Researcher: The target is the YhcG N-terminal domain-containing protein from Candidatus Woesearchaeota archaeon.

Target sequence: MKLIKLHKKTDKRNYQHLILKIGRILELGRTKAIYAVNTILVNTYWEIGKQIVEYEQRVGENVGYGSKLFERIAFDLKNRYGKGFSRSNVIYMRIFYLKYQKSQTLSDQLTWSHYVELLEIDEDLERNFYEKECISEKWSKGIS

Starting minibinder sequence: GPEEREEFRQDLEAPDKFAAMGDVAVEAIKTGNEDIEDVARKIREVGVTVEPDDLREVLSLMKSGNPAWFLLMMKLVSRSVN

The predicted pose of the binder on its target:
């Protein structure tokens, strides 16, 4: 009698724990979905930056365009794809690729504006530290 | 100067609104909210004005996994920035 009741109590706790775990999985899934659009945008900007840098490497140093190149790219992309392609954003996309090259994993929790602010930090280790702090604050405070 | 400051704010307006609109659209899909006027109202609250038919198209493309929603959203957000 007592052993059967204790076993049922443990089973009830196990079931309640299961339901809580499922709830957390569903909440995490919703959170990831919210950031999925940001992740796609940020990754797209990284790829654009990559193409710009690779173009510069192909045409070589003899074609020193500086701000004229980025202004041309911004003009062409803005006309085709929208006002998000200002000269400044094109430059940030290029810098973004340069500073987040290779084995670095882009966060699925940061927006383009977050990355633009992080790019003002020159030191890789310091920038990575502040990126992790920014993500930690968003998780502890929710999505805002 | 002031022109550079204003251009910088405008530069981030489109990507910020794209992300915010995306958040609203994804939430509507996850909760099964089929009230297109309510979703459009929430999108207006983040600074993007969309016609109901355009919003229906974005949501349909996102639900089906068709990547065309991305450029469509960029276009719609671009109409709402200076």
């Amino acid at each position: 009698m007592k052993l059967i009741k204790l076993h049922k109590k443990t089973d009830k706790r196990n079931y309640q724990h299961l339901i809580l775990k499922i709830g957390r999985i569903l909440e995490l899934g919703r959170t990831k979905a919210i950031y999925a659009v940001n992740t796609i945008l940020v990754n797209t900007y990284w790829e654009i930056g990559k193409q710009i840098v690779e173009y510069e490497q192909r045409v070589g140093e003899n074609v020193g365009y500086g701000s004229k190149l980025f202004e041309r790219i911004a003009f062409d992309l803005k006309n085709r794809y929208g006002k998000g392609f200002s000269r400044s954003n094109v430059i940030y996309m290029r810098i973004f690729y340069l500073k987040y090259q290779k084995s670095q994993t882009l966060s699925d929790q940061l927006t383009w504006s977050h990355y633009v602010e992080l790019l003002e930090i020159d030191e890789d280790l310091e920038r990575n530290f502040y990126e992790k702090e920014c993500i930690s604050e968003k998780w502890s405070k929710g999505i805002s | 100067g002031p022109e550079e400051r204003e251009e910088f704010r405008q530069d981030l307006e489109a990507p910020d609104k794209f992300a915010a609109m995306g958040d609203v659209a994804v939430e509507a899909i996850k909760t099964g909210n089929e009230d297109i006027e309510d979703v459009a109202r929430k999108i207006r609250e983040v600074g993007v004005t969309v016609e109901p038919d355009d919003l229906r198209e974005v949501l349909s493309l996102m639900k089906s996994g068709n990547p065309a929603w991305f450029l469509l959203m960029m276009k719609l957000v671009s109409r709402s920035v200076n």

Modeller: Every structure and outcome here is computed, and none is measured.

Researcher: The first step edits the binder's first helix with Asp11→Asn and Asp16→Glu. What do those aspartates touch?

Modeller: Asp11 hydrogen-bonds to the target's Ser86 and makes a backbone hydrogen bond with Asn89, while Asp16 hydrogen-bonds to target Ser113. The variant is predicted to bind far worse, with no reliable placement on the target. Losing one charge or lengthening the other side chain could disturb these bonds, but the effects can't be separated. The starting sequence remains the working design.

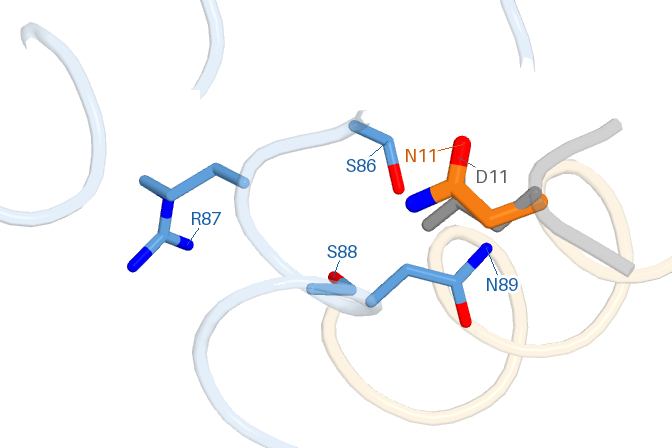
Asp11→Asn overlaid on the earlier pose near Ser86 and Asn89, with the old side chain gray, the new one orange and target residues blue. Here and below, any dashes link polar atoms that lie close in one sampled model; the description keeps to bonds found in a majority of the models.

Researcher: What about Asp16→Tyr with Gly22→Lys, also in helix 1?

Modeller: Asp16 holds the bond to target Ser113, and Gly22 just grazes target Val37. The pair scores far below the working design and yields no dependable pose. Both edits add considerable bulk, so crowding at either site is plausible. Neither is kept.

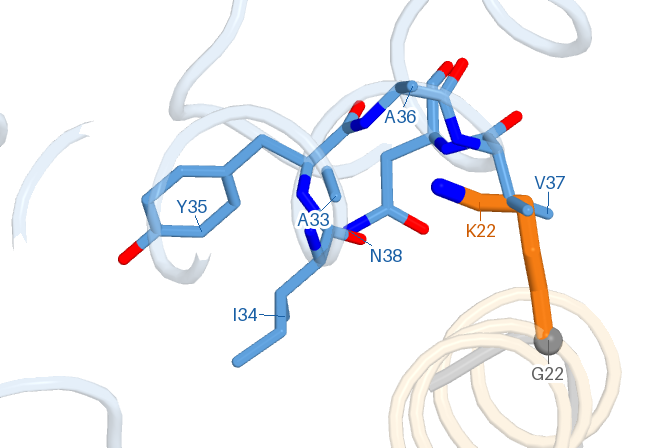
Gly22→Lys overlaid on the earlier pose, near the target stretch from Ala33 to Asn38.

Researcher: And Lys30→Tyr, further along that helix?

Modeller: Lys30 lies against the target's Arg30. By the model, the tyrosine version is far less likely to bind, and its position is uncertain, so we keep lysine. A rigid ring may fit poorly where a flexible chain can adapt, though that lone contact hardly explains so large a drop.

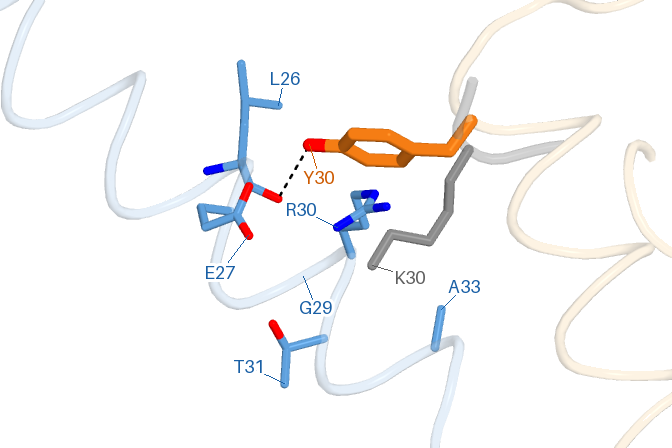
Lys30→Tyr beside target Glu27, Arg30 and Thr31.

Researcher: How does Asp16→Tyr fare alone?

Modeller: It replaces the carboxylate that bonds to target Ser113, and it underperforms badly in silico, again without a trustworthy pose. So this edit is damaging even without Lys22. Tyrosine can hydrogen-bond, but its hydroxyl sits at the end of a large ring and probably overshoots the serine.

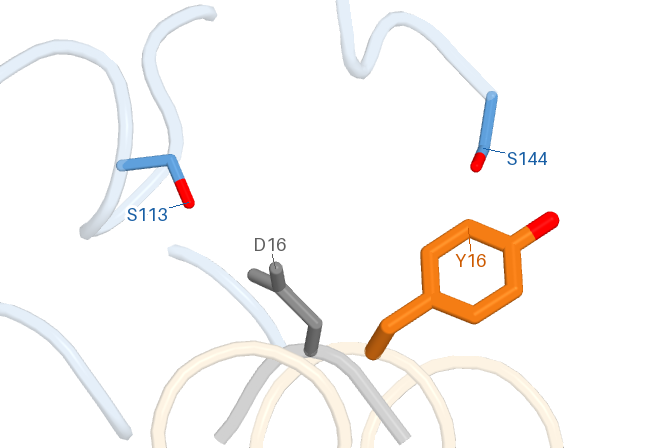
Asp16→Tyr with target Ser113 and Ser144.

Researcher: Suppose we combine Asp16→Thr with Asp23→Glu.

Modeller: Besides the bond from Asp16 to target Ser113, this involves Asp23 in helix 1, which rests on target Ile34. The combination is predicted to bind worse and is set aside. Thr16 only brushes the target's Thr111 and Ser113, Glu23 finds no lasting partner, and Asp11 loses its backbone bond to target Asn89. The binder's Glu4 and Glu7 pick up target Ser88 and Lys78 respectively, apparently too little to compensate.

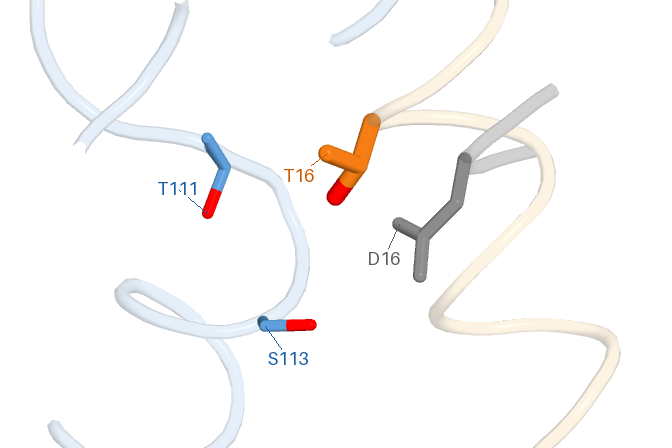
Asp16→Thr near target Thr111 and Ser113.

Researcher: What does a single methyl group do, with Gly22→Ala?

Modeller: Gly22 is in only faint contact with target Val37. Alanine scores below it, so glycine stays. Ala22 meets target Ile34, and the binder adopts a different pose. Alanine usually stabilizes a helix better than glycine, but this close approach may leave no room for a side chain.

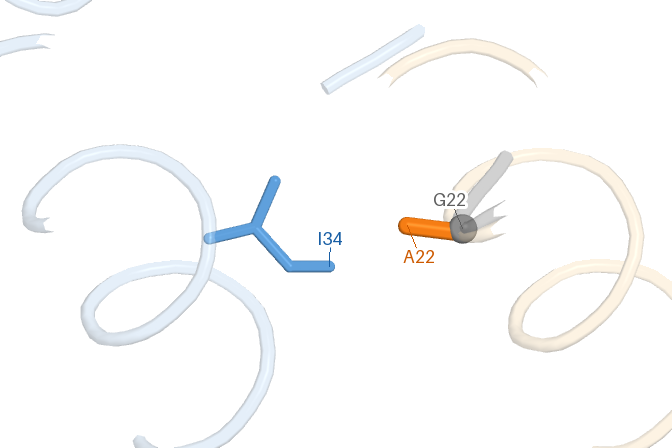
Gly22→Ala and target Ile34, with the old binder overlaid on the new pose.

Researcher: Next come Glu27→Lys in helix 1 and Val81→Pro in the loop at the binder's end.

Modeller: Glu27 has no persistent partner, whereas Val81 leans on target Lys83 and shares a backbone hydrogen bond with it. This variant is less likely to bind, by the model, and is dropped. Neither new residue holds the target, and the pose shifts. Glu4 gains bonds to target Arg87 and Ser88, but Asp11 loosens from target Ser86 and Asn89, and Pro15 leaves target Tyr45. Proline's lack of a backbone NH may matter, though the charge reversal could also contribute.

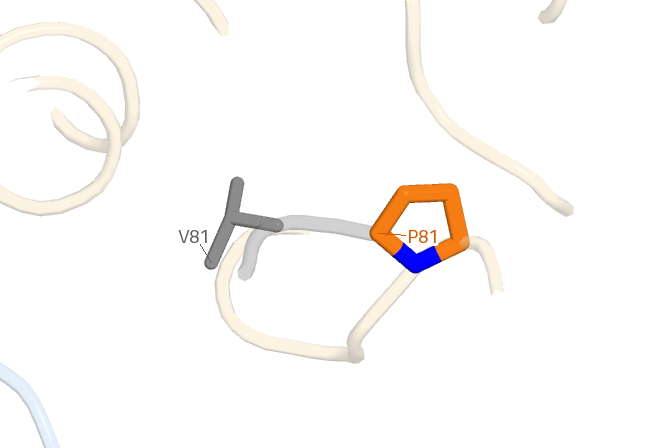
Val81→Pro, with the old binder overlaid on the new pose and no target residue near enough to draw.

Researcher: What happens with Leu12→His in helix 1 and Phe70→Tyr in helix 4?

Modeller: Leu12 skims the target's Asn89, Trp112, Ser113 and Val116, and Phe70 sits on its Ile40, Leu41 and Thr44. Predicted binding is far worse, with no credible pose, so both are discarded. Each edit puts polar atoms near hydrophobic surface, where they may give up water without finding a partner. Either could be responsible.

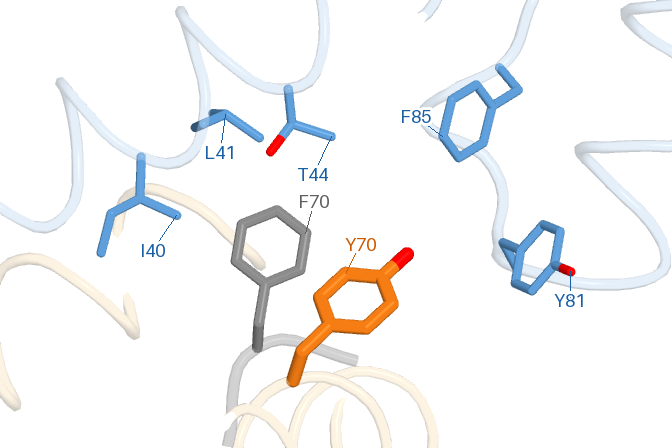
Phe70→Tyr overlaid on the earlier pose, among target Ile40, Leu41, Thr44, Tyr81 and Phe85.

Researcher: And Glu27→Gln together with Met74→Ile?

Modeller: Glu27 makes no stable contact, while Met74 in helix 4 reaches target Phe85. The variant scores about level with the working design and does not replace it. Neither new side chain engages the target. The pose shifts, weakening the contacts of Asp11 and Pro15 while Glu4 gains target Arg87 and Ser88. Similar changes accompanied a decline with Lys27 and Pro81, so they alone don't explain the outcome.

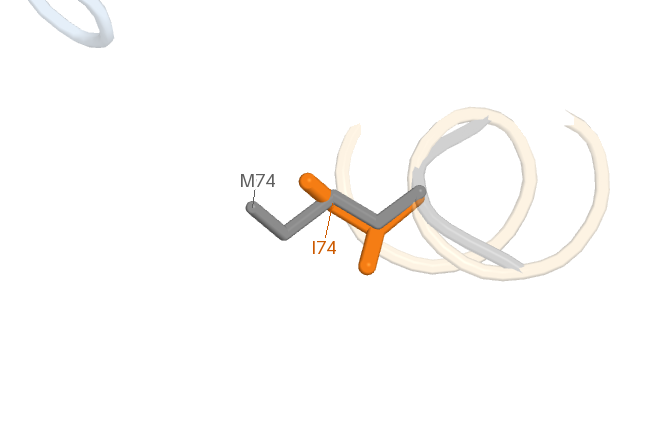
Met74→Ile, with the old binder overlaid on the new pose and no target residue within drawing range.

Researcher: How about Asp16→Leu?

Modeller: Aspartate supplies the hydrogen bond to target Ser113. With leucine the binder is much less likely to bind, by the model, and has no well-defined pose, so the edit is rejected. Leucine branches like aspartate but has no polar tip, which suggests that shape alone is not enough here.

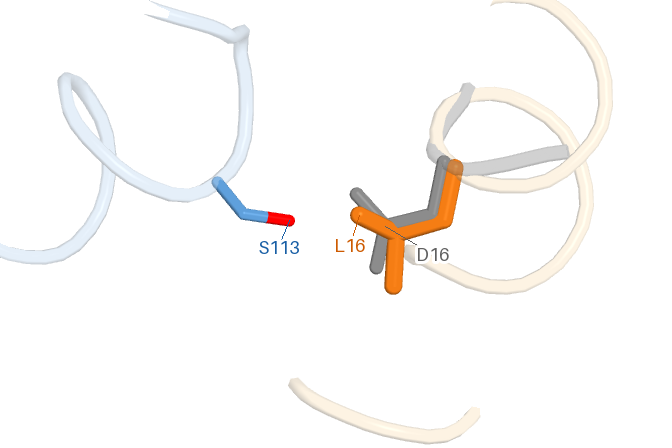
Asp16→Leu overlaid on the earlier pose beside target Ser113.

Researcher: What does Phe8→Gln do in helix 1?

Modeller: Phe8 nestles against the target's Tyr92 and Val116. Glutamine falls far below it in silico and gives no convincing complex. A flexible amide presumably can't cover this hydrophobic patch as a flat ring does. We retain phenylalanine.

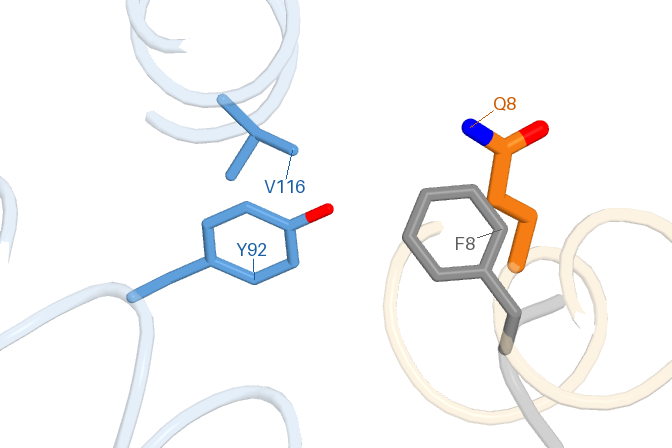
Phe8→Gln overlaid on the earlier pose near target Tyr92 and Val116.

Researcher: Take two neighbours, Pro15→Ile and Asp16→Asn.

Modeller: Pro15 touches the target's Tyr45 and Trp112, next to the bond between Asp16 and target Ser113. The pair is predicted to bind better and becomes the working design. Ile15 keeps both contacts and adds target Leu41, and Asn16 preserves the serine bond. Glu4 and Glu7 gain target Ser88 and Lys78 respectively, while backbone bonds from Asp11 to target Asn89 and from Val81 to target Lys83 disappear. Removing proline may relax the helix, and asparagine retains aspartate's reach, but neither edit can take sole credit.

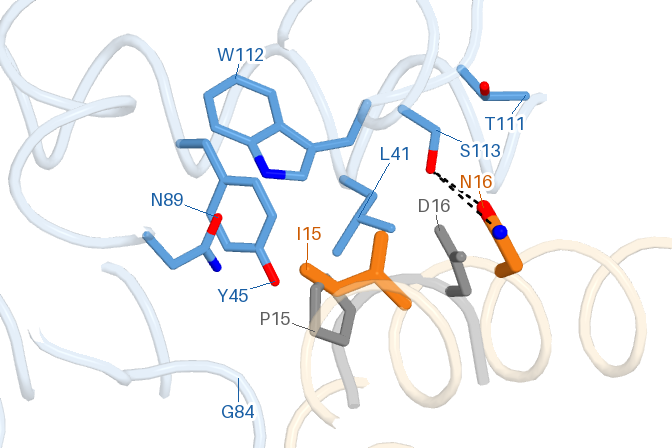
Pro15→Ile and Asp16→Asn with target Leu41, Tyr45, Trp112 and Ser113.

Researcher: From there, what about Phe8→Met and Asp11→Pro?

Modeller: Phe8 now contacts the target's Ser88, Asn89, Tyr92 and Val116. Asp11 bonds to the target loop's backbone from Gly84 to Ser86, and to the Ser86 side chain. The variant scores far below the working design, with no reliable pose, and is not adopted. One edit removes the ring, and the other removes the carboxylate and may kink the helix. Either might suffice.

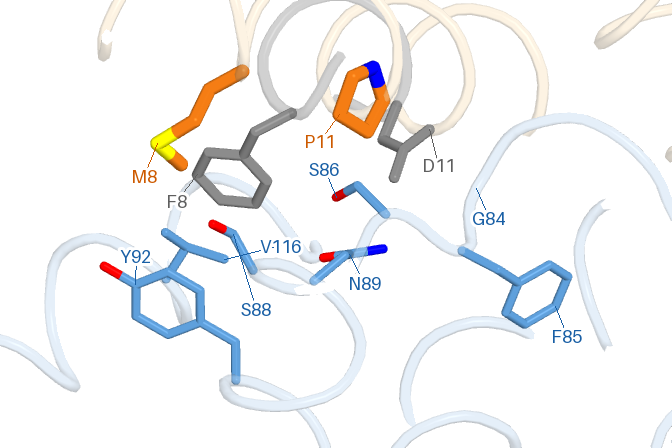
Phe8→Met and Asp11→Pro overlaid on the earlier pose, near target Gly84, Ser86, Tyr92 and Val116.

Researcher: Does Leu72→Lys in helix 4 matter?

Modeller: Leu72 has no regular contact with the target. Predicted binding is essentially unchanged, and leucine stays. Lys72 makes no lasting contact either, although the binder's Met62 gains target Ile34. This position probably tolerates a charge because it lies outside the interface.

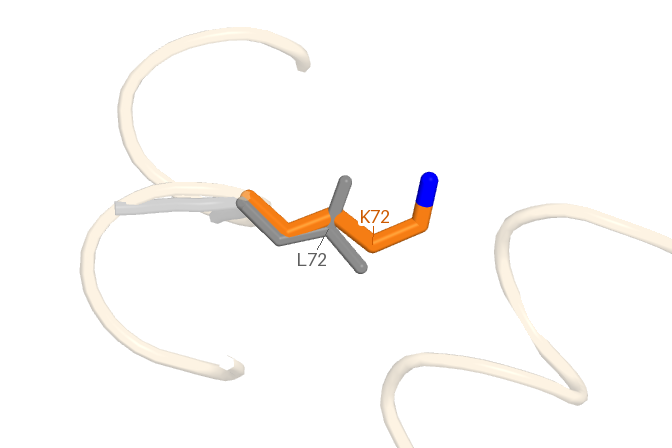
Leu72→Lys, with no target residue close enough to show.

Researcher: And Ile15→Ala?

Modeller: Ile15 lies against the target's Leu41, Tyr45 and Trp112. Alanine outperforms it in silico and joins Asn16 in the working design. Ala15 touches only Trp112. Asp11 trades packing on target Ser86 for Asn89, Leu12 gains target Val116, and Ser78 and Val81 each lose a contact with target Lys83. Alanine suits helices better than branched isoleucine, and its small size may let this one seat more comfortably.

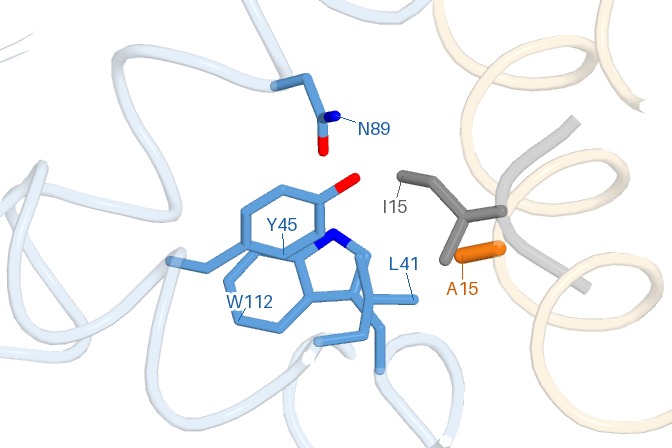
Ile15→Ala with target Leu41, Tyr45, Asn89 and Trp112.

Researcher: What comes of Phe70→Ile?

Modeller: The ring spans the target's Ile40, Leu41 and Thr44. The edit leaves the binder less likely to bind, by the model, so it is not carried forward. Ile70 reaches only Ile40. Met74 moves from target Phe85 to Leu41, Val26 loses target Ile34, and Leu12 gains a backbone bond with target Ser113. Isoleucine is hydrophobic but seems too small to fill the site.

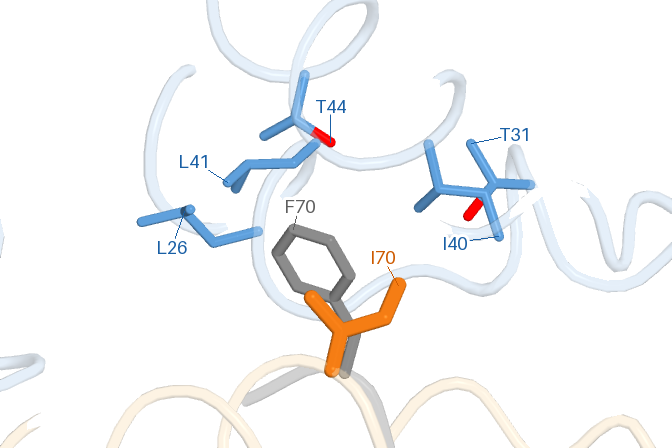
Phe70→Ile with target Ile40, Leu41 and Thr44.

Researcher: How about adding a hydroxyl, with Phe8→Tyr?

Modeller: Phe8 sits among the target's Ser88, Asn89, Tyr92 and Val116. Tyrosine is predicted to bind far worse and is not kept. It retains Ser88 and Tyr92 but loses the other two, and Leu12 also lets go of target Val116. The site appears to need a nonpolar ring of closely matched size.

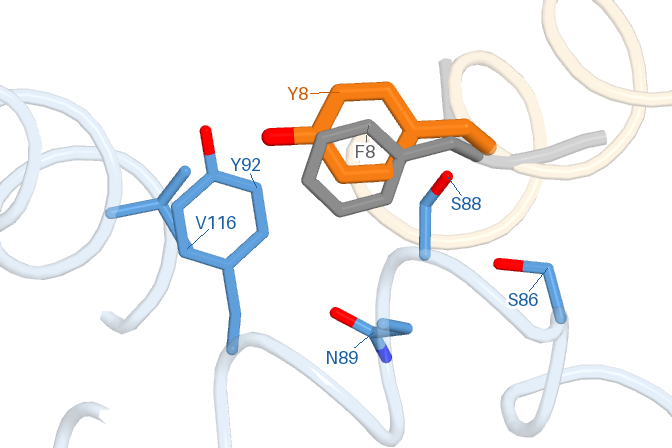
Phe8→Tyr among target Ser88, Asn89, Tyr92 and Val116.

Researcher: And Phe18→Gln with Gly22→Pro, both in helix 1?

Modeller: Phe18 covers the target's Val37 and Leu41, and Gly22 lightly touches that same valine. The pair underperforms severely in silico, leaving no dependable pose, and is discarded. Lost hydrophobic packing or a proline that crowds and distorts the helix could each explain it.

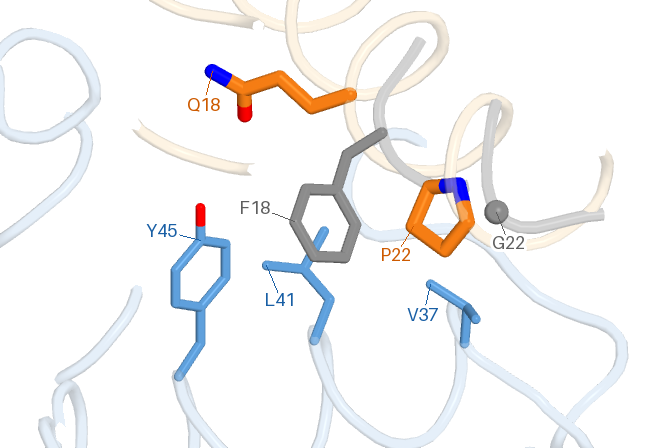
Phe18→Gln and Gly22→Pro overlaid on the earlier pose, near target Val37, Leu41 and Tyr45.

Researcher: Which design is best overall?

Modeller: The one carrying Pro15→Ala and Asp16→Asn. It has a confidently modelled interface and is predicted to bind far better than the start.

Final sequence: GPEEREEFRQDLEAANKFAAMGDVAVEAIKTGNEDIEDVARKIREVGVTVEPDDLREVLSLMKSGNPAWFLLMMKLVSRSVN

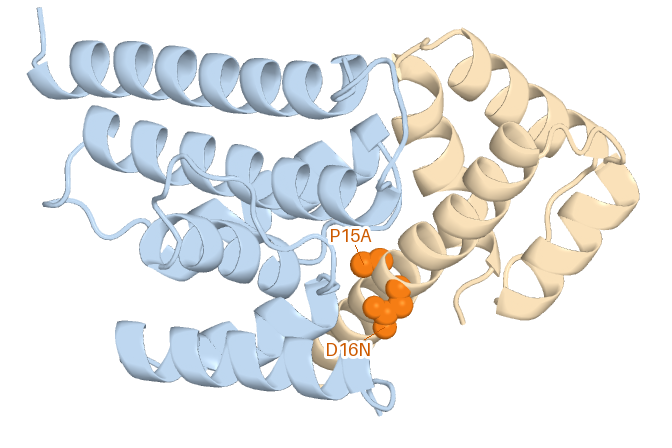
The final complex, with the target pale blue, the binder pale orange and side chains that differ from the start as orange spheres.

Researcher: So what does this target want from a binder?

Modeller: The predictions favor hydrophobic packing from helices 1 and 4, with well-placed polar groups alongside. The binder's Phe8 fits against target Tyr92 and Val116, and its Phe70 covers target Ile40, Leu41 and Thr44. Single edits support phenylalanine at both positions. The binder's Phe18 and Trp69 extend the packing over target Val37, and its Leu71 meets target Leu26 and Tyr81, though none of these is edited alone.

Binder position 16 favors a short hydrogen-bonding side chain, asparagine or aspartate, facing target Ser113. Asp11 grips the target loop around Ser86, and Glu4 and Glu7 form salt bridges with target Arg87 and Lys78 respectively, although their separate contributions are unknown. Small residues do best at two positions: alanine at 15, against target Trp112, and glycine at 22.

The predictions argue against glutamine or tyrosine at binder position 8, leucine or tyrosine at 16, added bulk at 22, tyrosine at 30 and a smaller side chain such as isoleucine at 70.